# Mutations in a minibinder against a bacterial DUF7716 domain-containing protein

Target, the DUF7716 domain-containing protein: MLMMKSFNSINKLVDAFKEDLTIGEQICVYTKPNVDEFVLGQEYWIDDYPDIDDDDNEVFPSGVIGNHLVYLYSGQQFADVIGNVSEQKATATLSDYVAALNYYNQHDTFMDFSS

Starting binder: MKKENVLQFGRMAFVRLARNEIVKKLIKKAGLTLKEARELFAEFYYEQRKKGVKLFKEIAEEFFELLN

Modelled complex:
């Protein structure tokens, strides 16, 4: 069972994924109910994927429920975006990664960095 | 890539897709229960990931094309 962990900056999570994309197989990213994108300087949480019960309901981790958090991003999709940005732009900045994460969430495809 | 972890993502993703009534109708038209379709989707998602397909919408679109 994964213990919930909070981040007061997304940069540490981005750096962790850059070092090991397989983290995305184990975690989802959660946030406060009125937050629907990544913003520098905002707090985010990681915890397990929800379980799926016999009635196809998502059963969120106890920490997610207890802290009144909502799902923002799957770890697998997060990893896909981080990997894609790194492949396109070796010099990508934190701002590039954040823009790409939000772009994927809005457009269901990878942001293009071919400039 | 650990297969069971990828299957678990596929199940979660399917449950979210199947909240859409159009998706539910497609599944019923194919003769599947939601649980059956969920498990088929999870296996299909895993196979597509193994082939290197990363865009979720491409995997989902291909799955539903195969149900037609």

All structures and effects described here are computational predictions, and none has been confirmed by experiment.

## Lys54Met

With Lys54Met, predicted binding is essentially unchanged from the starting binder, which serves as the template (the best design so far). The loop lysine only grazes target Asp80, Tyr104 and Phe110, whereas methionine rests against Asp80 and Phe110. Binder Tyr45 loses its hydrogen bond to target Gln76, perhaps offsetting this packing. The mutation is not kept.

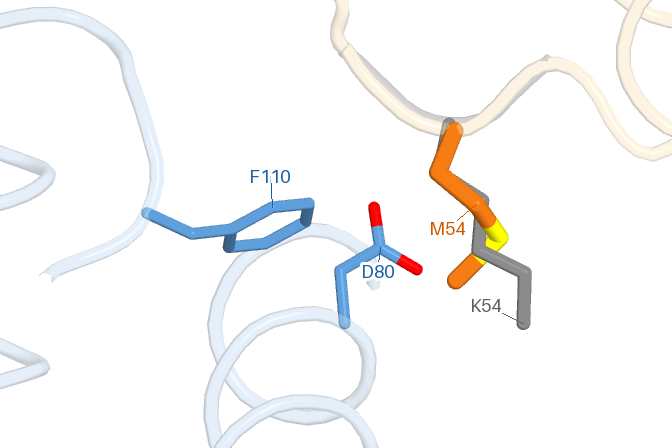
Lys54Met beside target Asp80 and Phe110, with the old side chain gray, the new one orange and target residues blue. Here and below, any dashes link polar atoms that lie close in one sampled model; the text counts only contacts that most of the models share.

## Tyr45Arg/Arg49Tyr

The Tyr45Arg/Arg49Tyr swap in helix 3 greatly reduces predicted binding. In the template, Tyr45 hydrogen-bonds to target Gln76 and Arg49 forms a salt bridge with target Asp80. The design cannot be placed reliably on the target, suggesting that these side chains are not interchangeable.

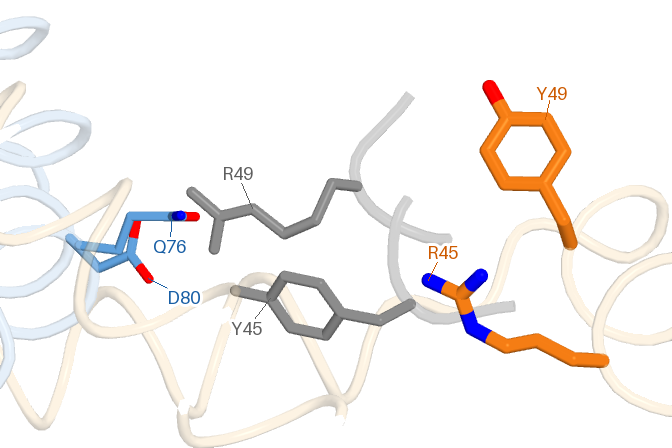
Tyr45Arg/Arg49Tyr laid onto the template's pose, with target Gln76 and Asp80.

## Phe9Asn/Arg16Ile

Predicted binding is sharply reduced by Phe9Asn/Arg16Ile in helix 1. Template Phe9 lies against target Tyr49, Ser74, Gln76 and Gln77, while Arg16 contacts target Tyr71 and pairs with Glu58. An aromatic ring and a charge disappear together, and no dependable pose remains to show which matters more.

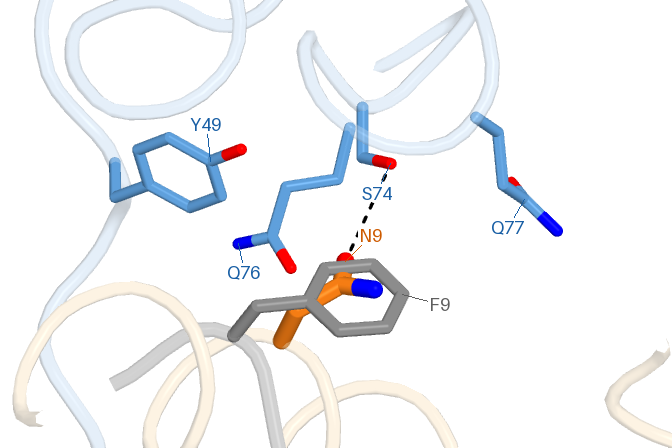
Phe9Asn among target Tyr49, Ser74, Gln76 and Gln77.

## Met12Phe/Gln48Lys

Met12Phe/Gln48Lys leaves predicted binding about the same, and the template stands. Binder Met12 touches target Tyr49, Pro50 and Tyr71; phenylalanine trades Tyr49 for Ile52, Glu58 and Phe60. Neither residue at binder position 48 makes a lasting contact. Losses elsewhere, including the backbone hydrogen bond from binder Phe56 to target Tyr104, may cancel the broader packing.

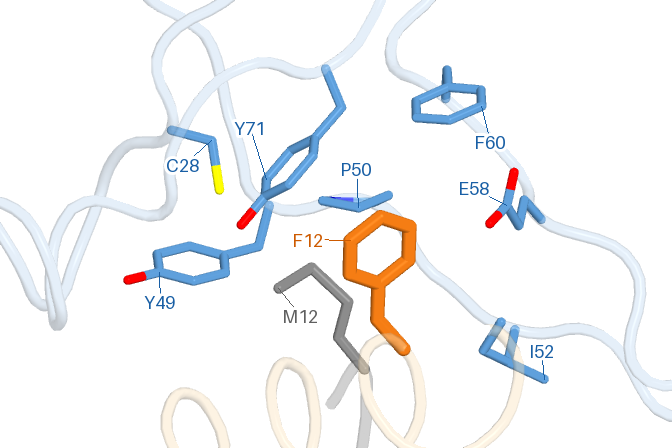
Met12Phe with surrounding target residues, including Tyr49, Pro50, Ile52, Glu58, Phe60 and Tyr71.

## Arg16His

Predicted binding is largely unaffected by Arg16His, which is not adopted. Histidine gives up the salt bridge to target Glu58 but hydrogen-bonds to Tyr71 and Gln77 and touches Ser74. The binder shifts, its Lys2 and Asn5 leaving target Glu25 as its Ala13 and Phe14 reach target Gln76 and Ile52. This rearrangement plausibly compensates for the missing charge pair.

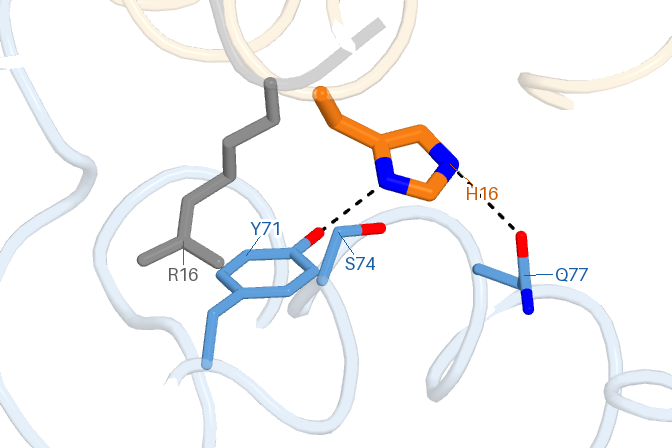
Arg16His with target Tyr71, Ser74 and Gln77, the template laid onto the new pose.

## Arg16Tyr/Lys54Arg

Together, Arg16Tyr/Lys54Arg reduce predicted binding. Binder Tyr16 still lies against target Glu58 and Tyr71, but a hydrogen bond to Glu58 replaces the salt bridge. Binder Arg54 packs against target Asp80, which lysine only brushes. The lost charge pair is a likely cause, although this design does not separate the mutations.

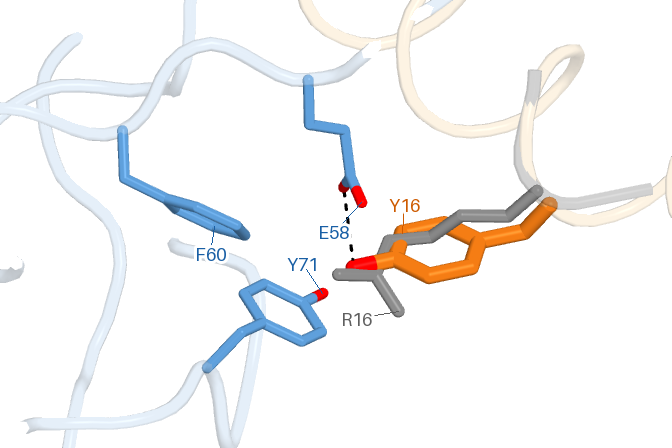
Arg16Tyr near target Glu58, Phe60 and Tyr71.

## Phe56Arg

For Phe56Arg in helix 4, predicted binding is reduced. A hydrogen bond to target Gln77 replaces the backbone hydrogen bond to target Tyr104. Binder Phe9 loses contact with Gln77, and binder Lys2 its backbone bond to target Glu25, so the arginine may unsettle existing interactions.

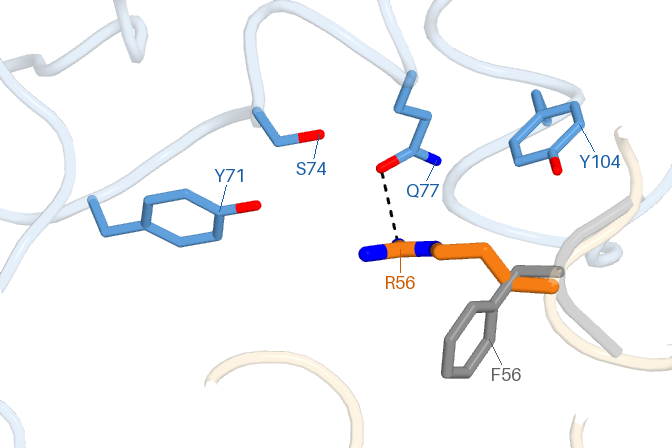
Phe56Arg with target Tyr71, Ser74, Gln77 and Tyr104.

## Ala13Leu/Leu55Gly

The Ala13Leu/Leu55Gly design shows strongly reduced predicted binding and has no reliable pose. Template Ala13 makes no persistent contact, while Leu55 sits against target Tyr104, Thr109 and Phe110. Glycine removes the side chain covering this largely aromatic patch and may loosen the loop, though added bulk at position 13 could also contribute.

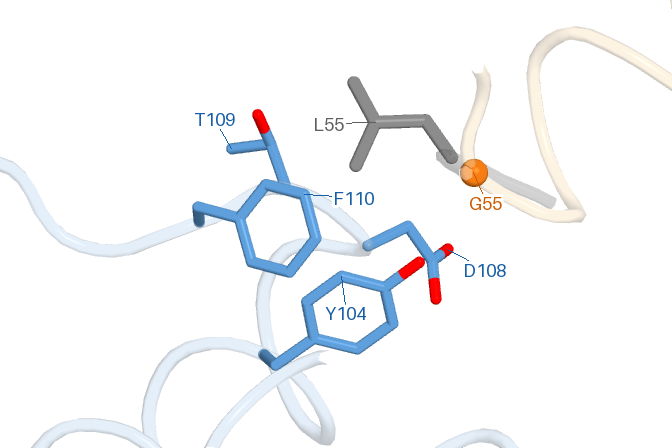
Leu55Gly beside target Tyr104, Asp108, Thr109 and Phe110.

## Leu55Pro/Phe56Leu

Leu55Pro/Phe56Leu improves predicted binding, and this design becomes the template. Proline keeps leucine's contacts with target Thr109 and Phe110, though not Tyr104, and binder Leu56 preserves the backbone hydrogen bond to Tyr104. Binder Val53 now meets target Asp80, while binder Tyr45 releases target Gln76. Proline may stiffen the loop while still offering a nonpolar surface, but neither mutation can be credited alone.

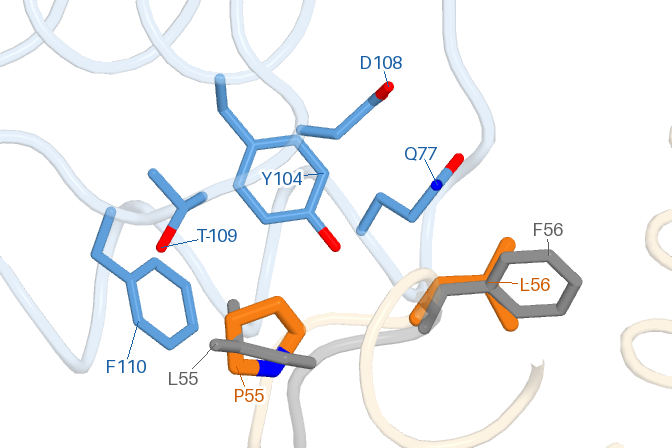
Leu55Pro/Phe56Leu with target Gln77, Tyr104, Asp108, Thr109 and Phe110.

## Arg49Gly

On the new template, Arg49Gly greatly reduces predicted binding. Arginine leans on target Gln76 and forms a salt bridge with Asp80; glycine holds neither and may also weaken helix 3. The effect extends to helix 1, where binder Gln8 loses its hydrogen bond to the backbone of target Pro50.

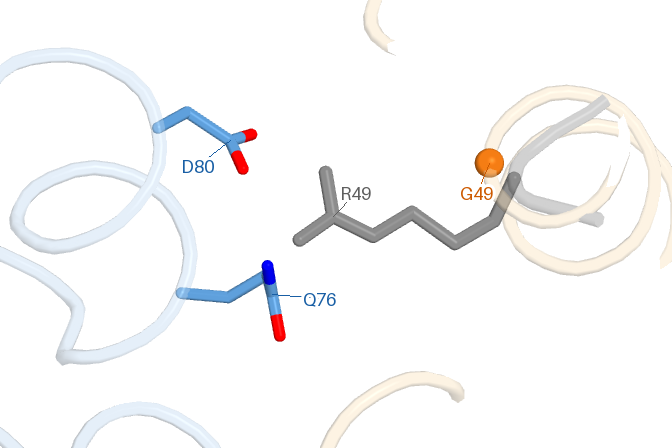
Arg49Gly opposite target Gln76 and Asp80.

## Arg16Met

Predicted binding is much reduced with Arg16Met. Methionine maintains contact with target Tyr71 but loses both packing and the salt bridge at Glu58. Nonpolar contact alone appears insufficient here: unlike histidine, methionine supplies no replacement hydrogen bonds.

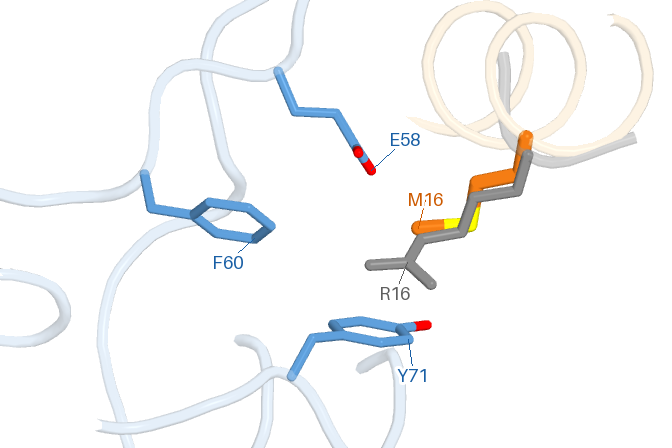
Arg16Met near target Glu58, Phe60 and Tyr71.

## Met12Phe

Introduced alone, Met12Phe improves predicted binding and is carried forward. Like methionine, the ring contacts target Tyr49, Pro50 and Tyr71, and it probably fits their ring surfaces better. Binder Asn5 gains a hydrogen bond to target Glu25, while binder Gln8 loses its bond to Pro50. The earlier neutral result involves both Gln48Lys and a different template, so either could account for the difference.

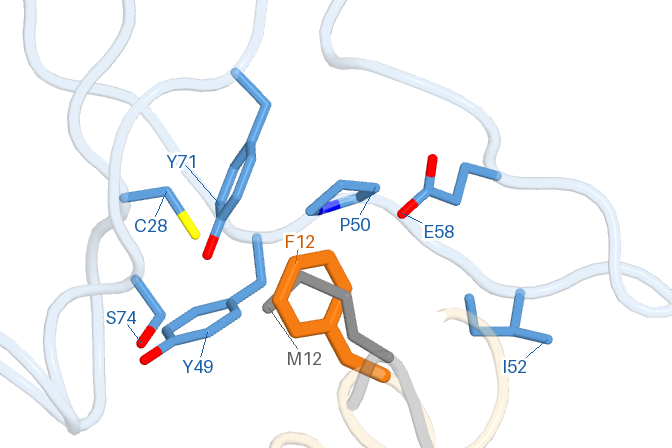
Met12Phe among target residues including Tyr49, Pro50 and Tyr71.

## Glu65Ser

Glu65Ser in helix 4 sharply reduces predicted binding. Neither side chain engages the target consistently, so direct contacts do not explain the result. Elsewhere, binder Phe9 parts from target Gln76 and binder Phe12 from target Tyr49, which suggests an indirect effect.

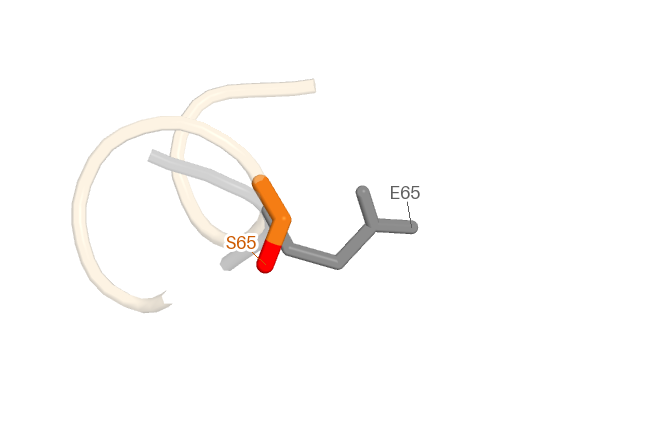
Glu65Ser, with no target residue near enough to be drawn.

## Asn5Tyr/Arg19Tyr

With Asn5Tyr/Arg19Tyr, predicted binding is greatly reduced. Template Asn5 hydrogen-bonds to target Glu25, and Arg19 forms a salt bridge with target Glu58. Neither tyrosine finds a stable partner, and the binder changes position. Bulky neutral rings seem poor substitutes for these polar contacts, although each mutation's share is unknown.

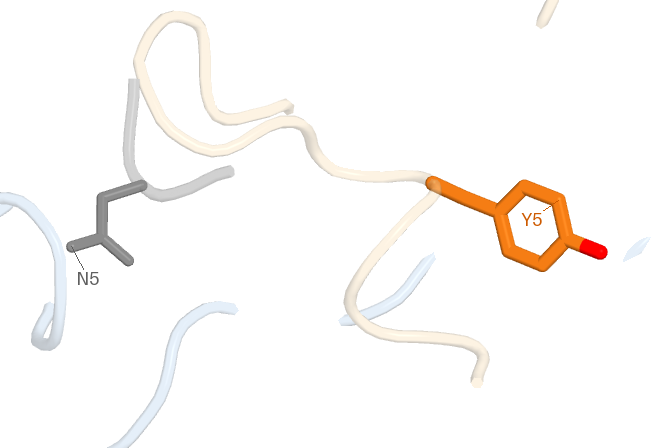
Asn5Tyr with the template laid onto the new pose and no target residue within drawing range.

## Arg11Lys

Arg11Lys produces a large reduction in predicted binding. Arginine has no regular target partner, whereas lysine touches target Ile52. Binder Asn5 moves its hydrogen bond to the backbone of target Glu25 and stops packing there, and binder Phe9 leaves target Gln76. These changes do not readily explain so large an effect from a mutation that preserves charge.

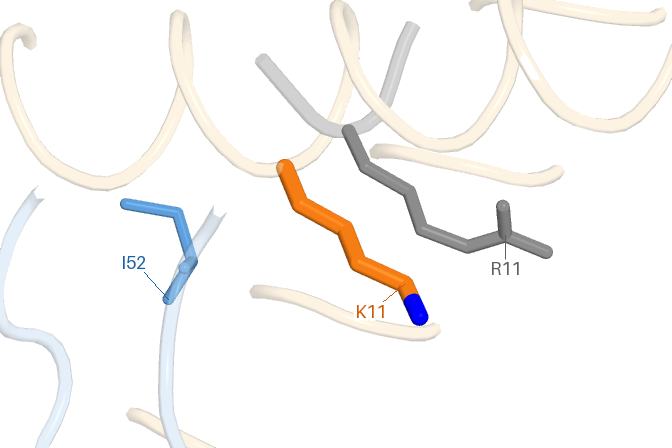
Arg11Lys beside target Ile52.

## Arg19Lys/Ile22Asp

Predicted binding is improved by Arg19Lys/Ile22Asp, and both mutations enter the template. Lysine retains the salt bridge to target Glu58, and position 22 in helix 2 remains without a lasting contact. Binder Arg16 regains packing against Glu58 and binder Lys57 gains a salt bridge to target Asp108, although binder Arg38 leaves target Ile52. Better pairing with the acidic residues may underlie the gain, which cannot be assigned to either mutation.

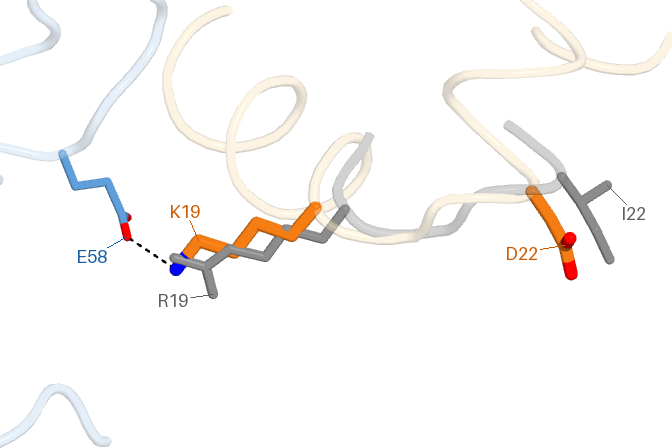
Arg19Lys/Ile22Asp with target Glu58.

## Lys28Glu

After Lys28Glu, predicted binding is effectively unchanged, and the template is retained. Neither residue at this helix 2 position holds a target contact, which probably explains why the charge reversal is tolerated.

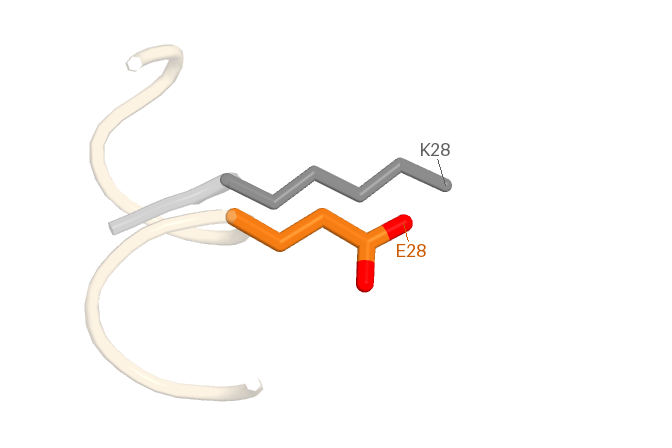
Lys28Glu, with no target residue close enough to show.

## Arg16Tyr

As a single mutation, Arg16Tyr strongly reduces predicted binding. Arginine's salt bridge to target Glu58 and its packing against Glu58 and Tyr71 disappear, and on this template tyrosine makes no persistent contact. Binder Val15 reaches Glu58, but a nonpolar side chain is unlikely to replace the charge pair.

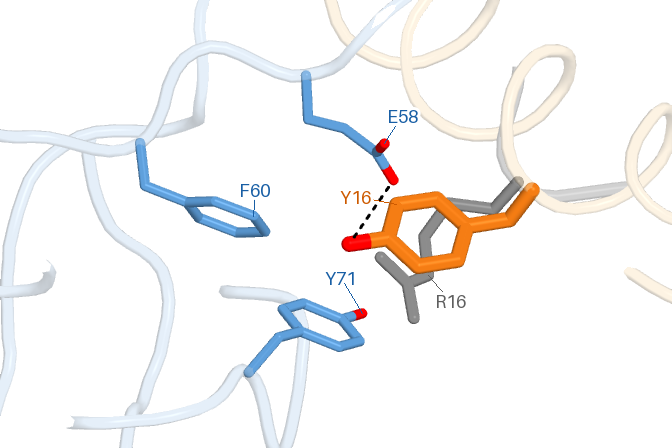
Arg16Tyr with target Glu58, Phe60 and Tyr71.

## Asn5Lys

Asn5Lys reduces predicted binding. Asparagine packs against and hydrogen-bonds to target Glu25; lysine instead forms a salt bridge with target Asp48 and rests on Tyr49. Binder Gln8 gains hydrogen bonds to the target backbone, but binder Phe12 loses Tyr49. The new interactions apparently count for less than those they displace.

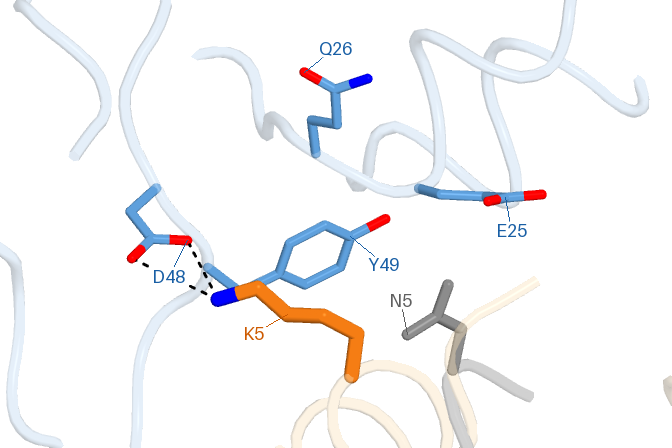
Asn5Lys among target Glu25, Gln26, Asp48 and Tyr49.

## Met12Phe/Arg19Lys/Ile22Asp/Leu55Pro/Phe56Leu

The best design overall combines these mutations. Its predicted binding is greatly improved over the starting binder, and its interface is modelled with confidence.

Final binder: MKKENVLQFGRFAFVRLAKNEDVKKLIKKAGLTLKEARELFAEFYYEQRKKGVKPLKEIAEEFFELLN

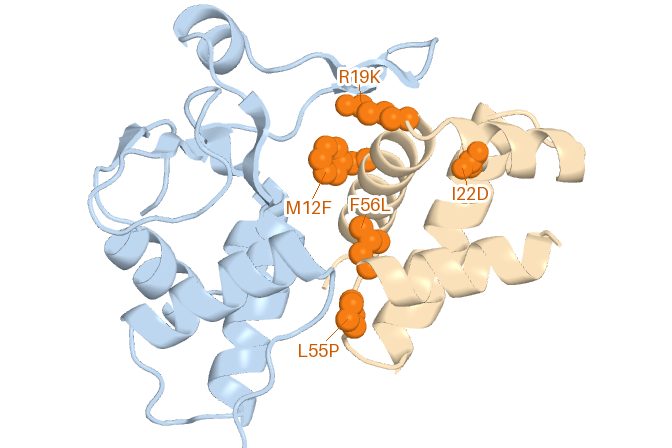
The final complex, with the target pale blue, the binder pale orange and side chains that differ from the start as orange spheres.

The predictions favor aromatic side chains on binder helix 1: Phe9 against target Tyr49, Ser74, Gln76 and Gln77, and Phe12 against target Tyr49, Pro50 and Tyr71. Around them, basic binder residues meet the target's acidic ones: Arg16 and Lys19 with Glu58, Arg38 with Asp56, Arg49 with Asp80, and Lys57 with Asp108. Single mutations support the roles of Arg16 and Arg49, with histidine a tolerated alternative at position 16 in the starting binder.

Also favored are a small polar residue, asparagine, at binder position 5 facing target Glu25, and the binder's Pro55/Leu56 pair, which covers target Thr109 and Phe110 and keeps a backbone hydrogen bond to Tyr104.

The predictions disfavor methionine or tyrosine at binder position 16, glycine at 49, lysine at 5 and arginine at 56. Designs that strip the bulk from positions 9 or 55, or swap 45 and 49, also fare poorly, though that evidence comes from paired mutations. Binder Arg11 and Glu65 are best retained despite lacking stable target contacts, since a residue can affect predicted binding without touching the target.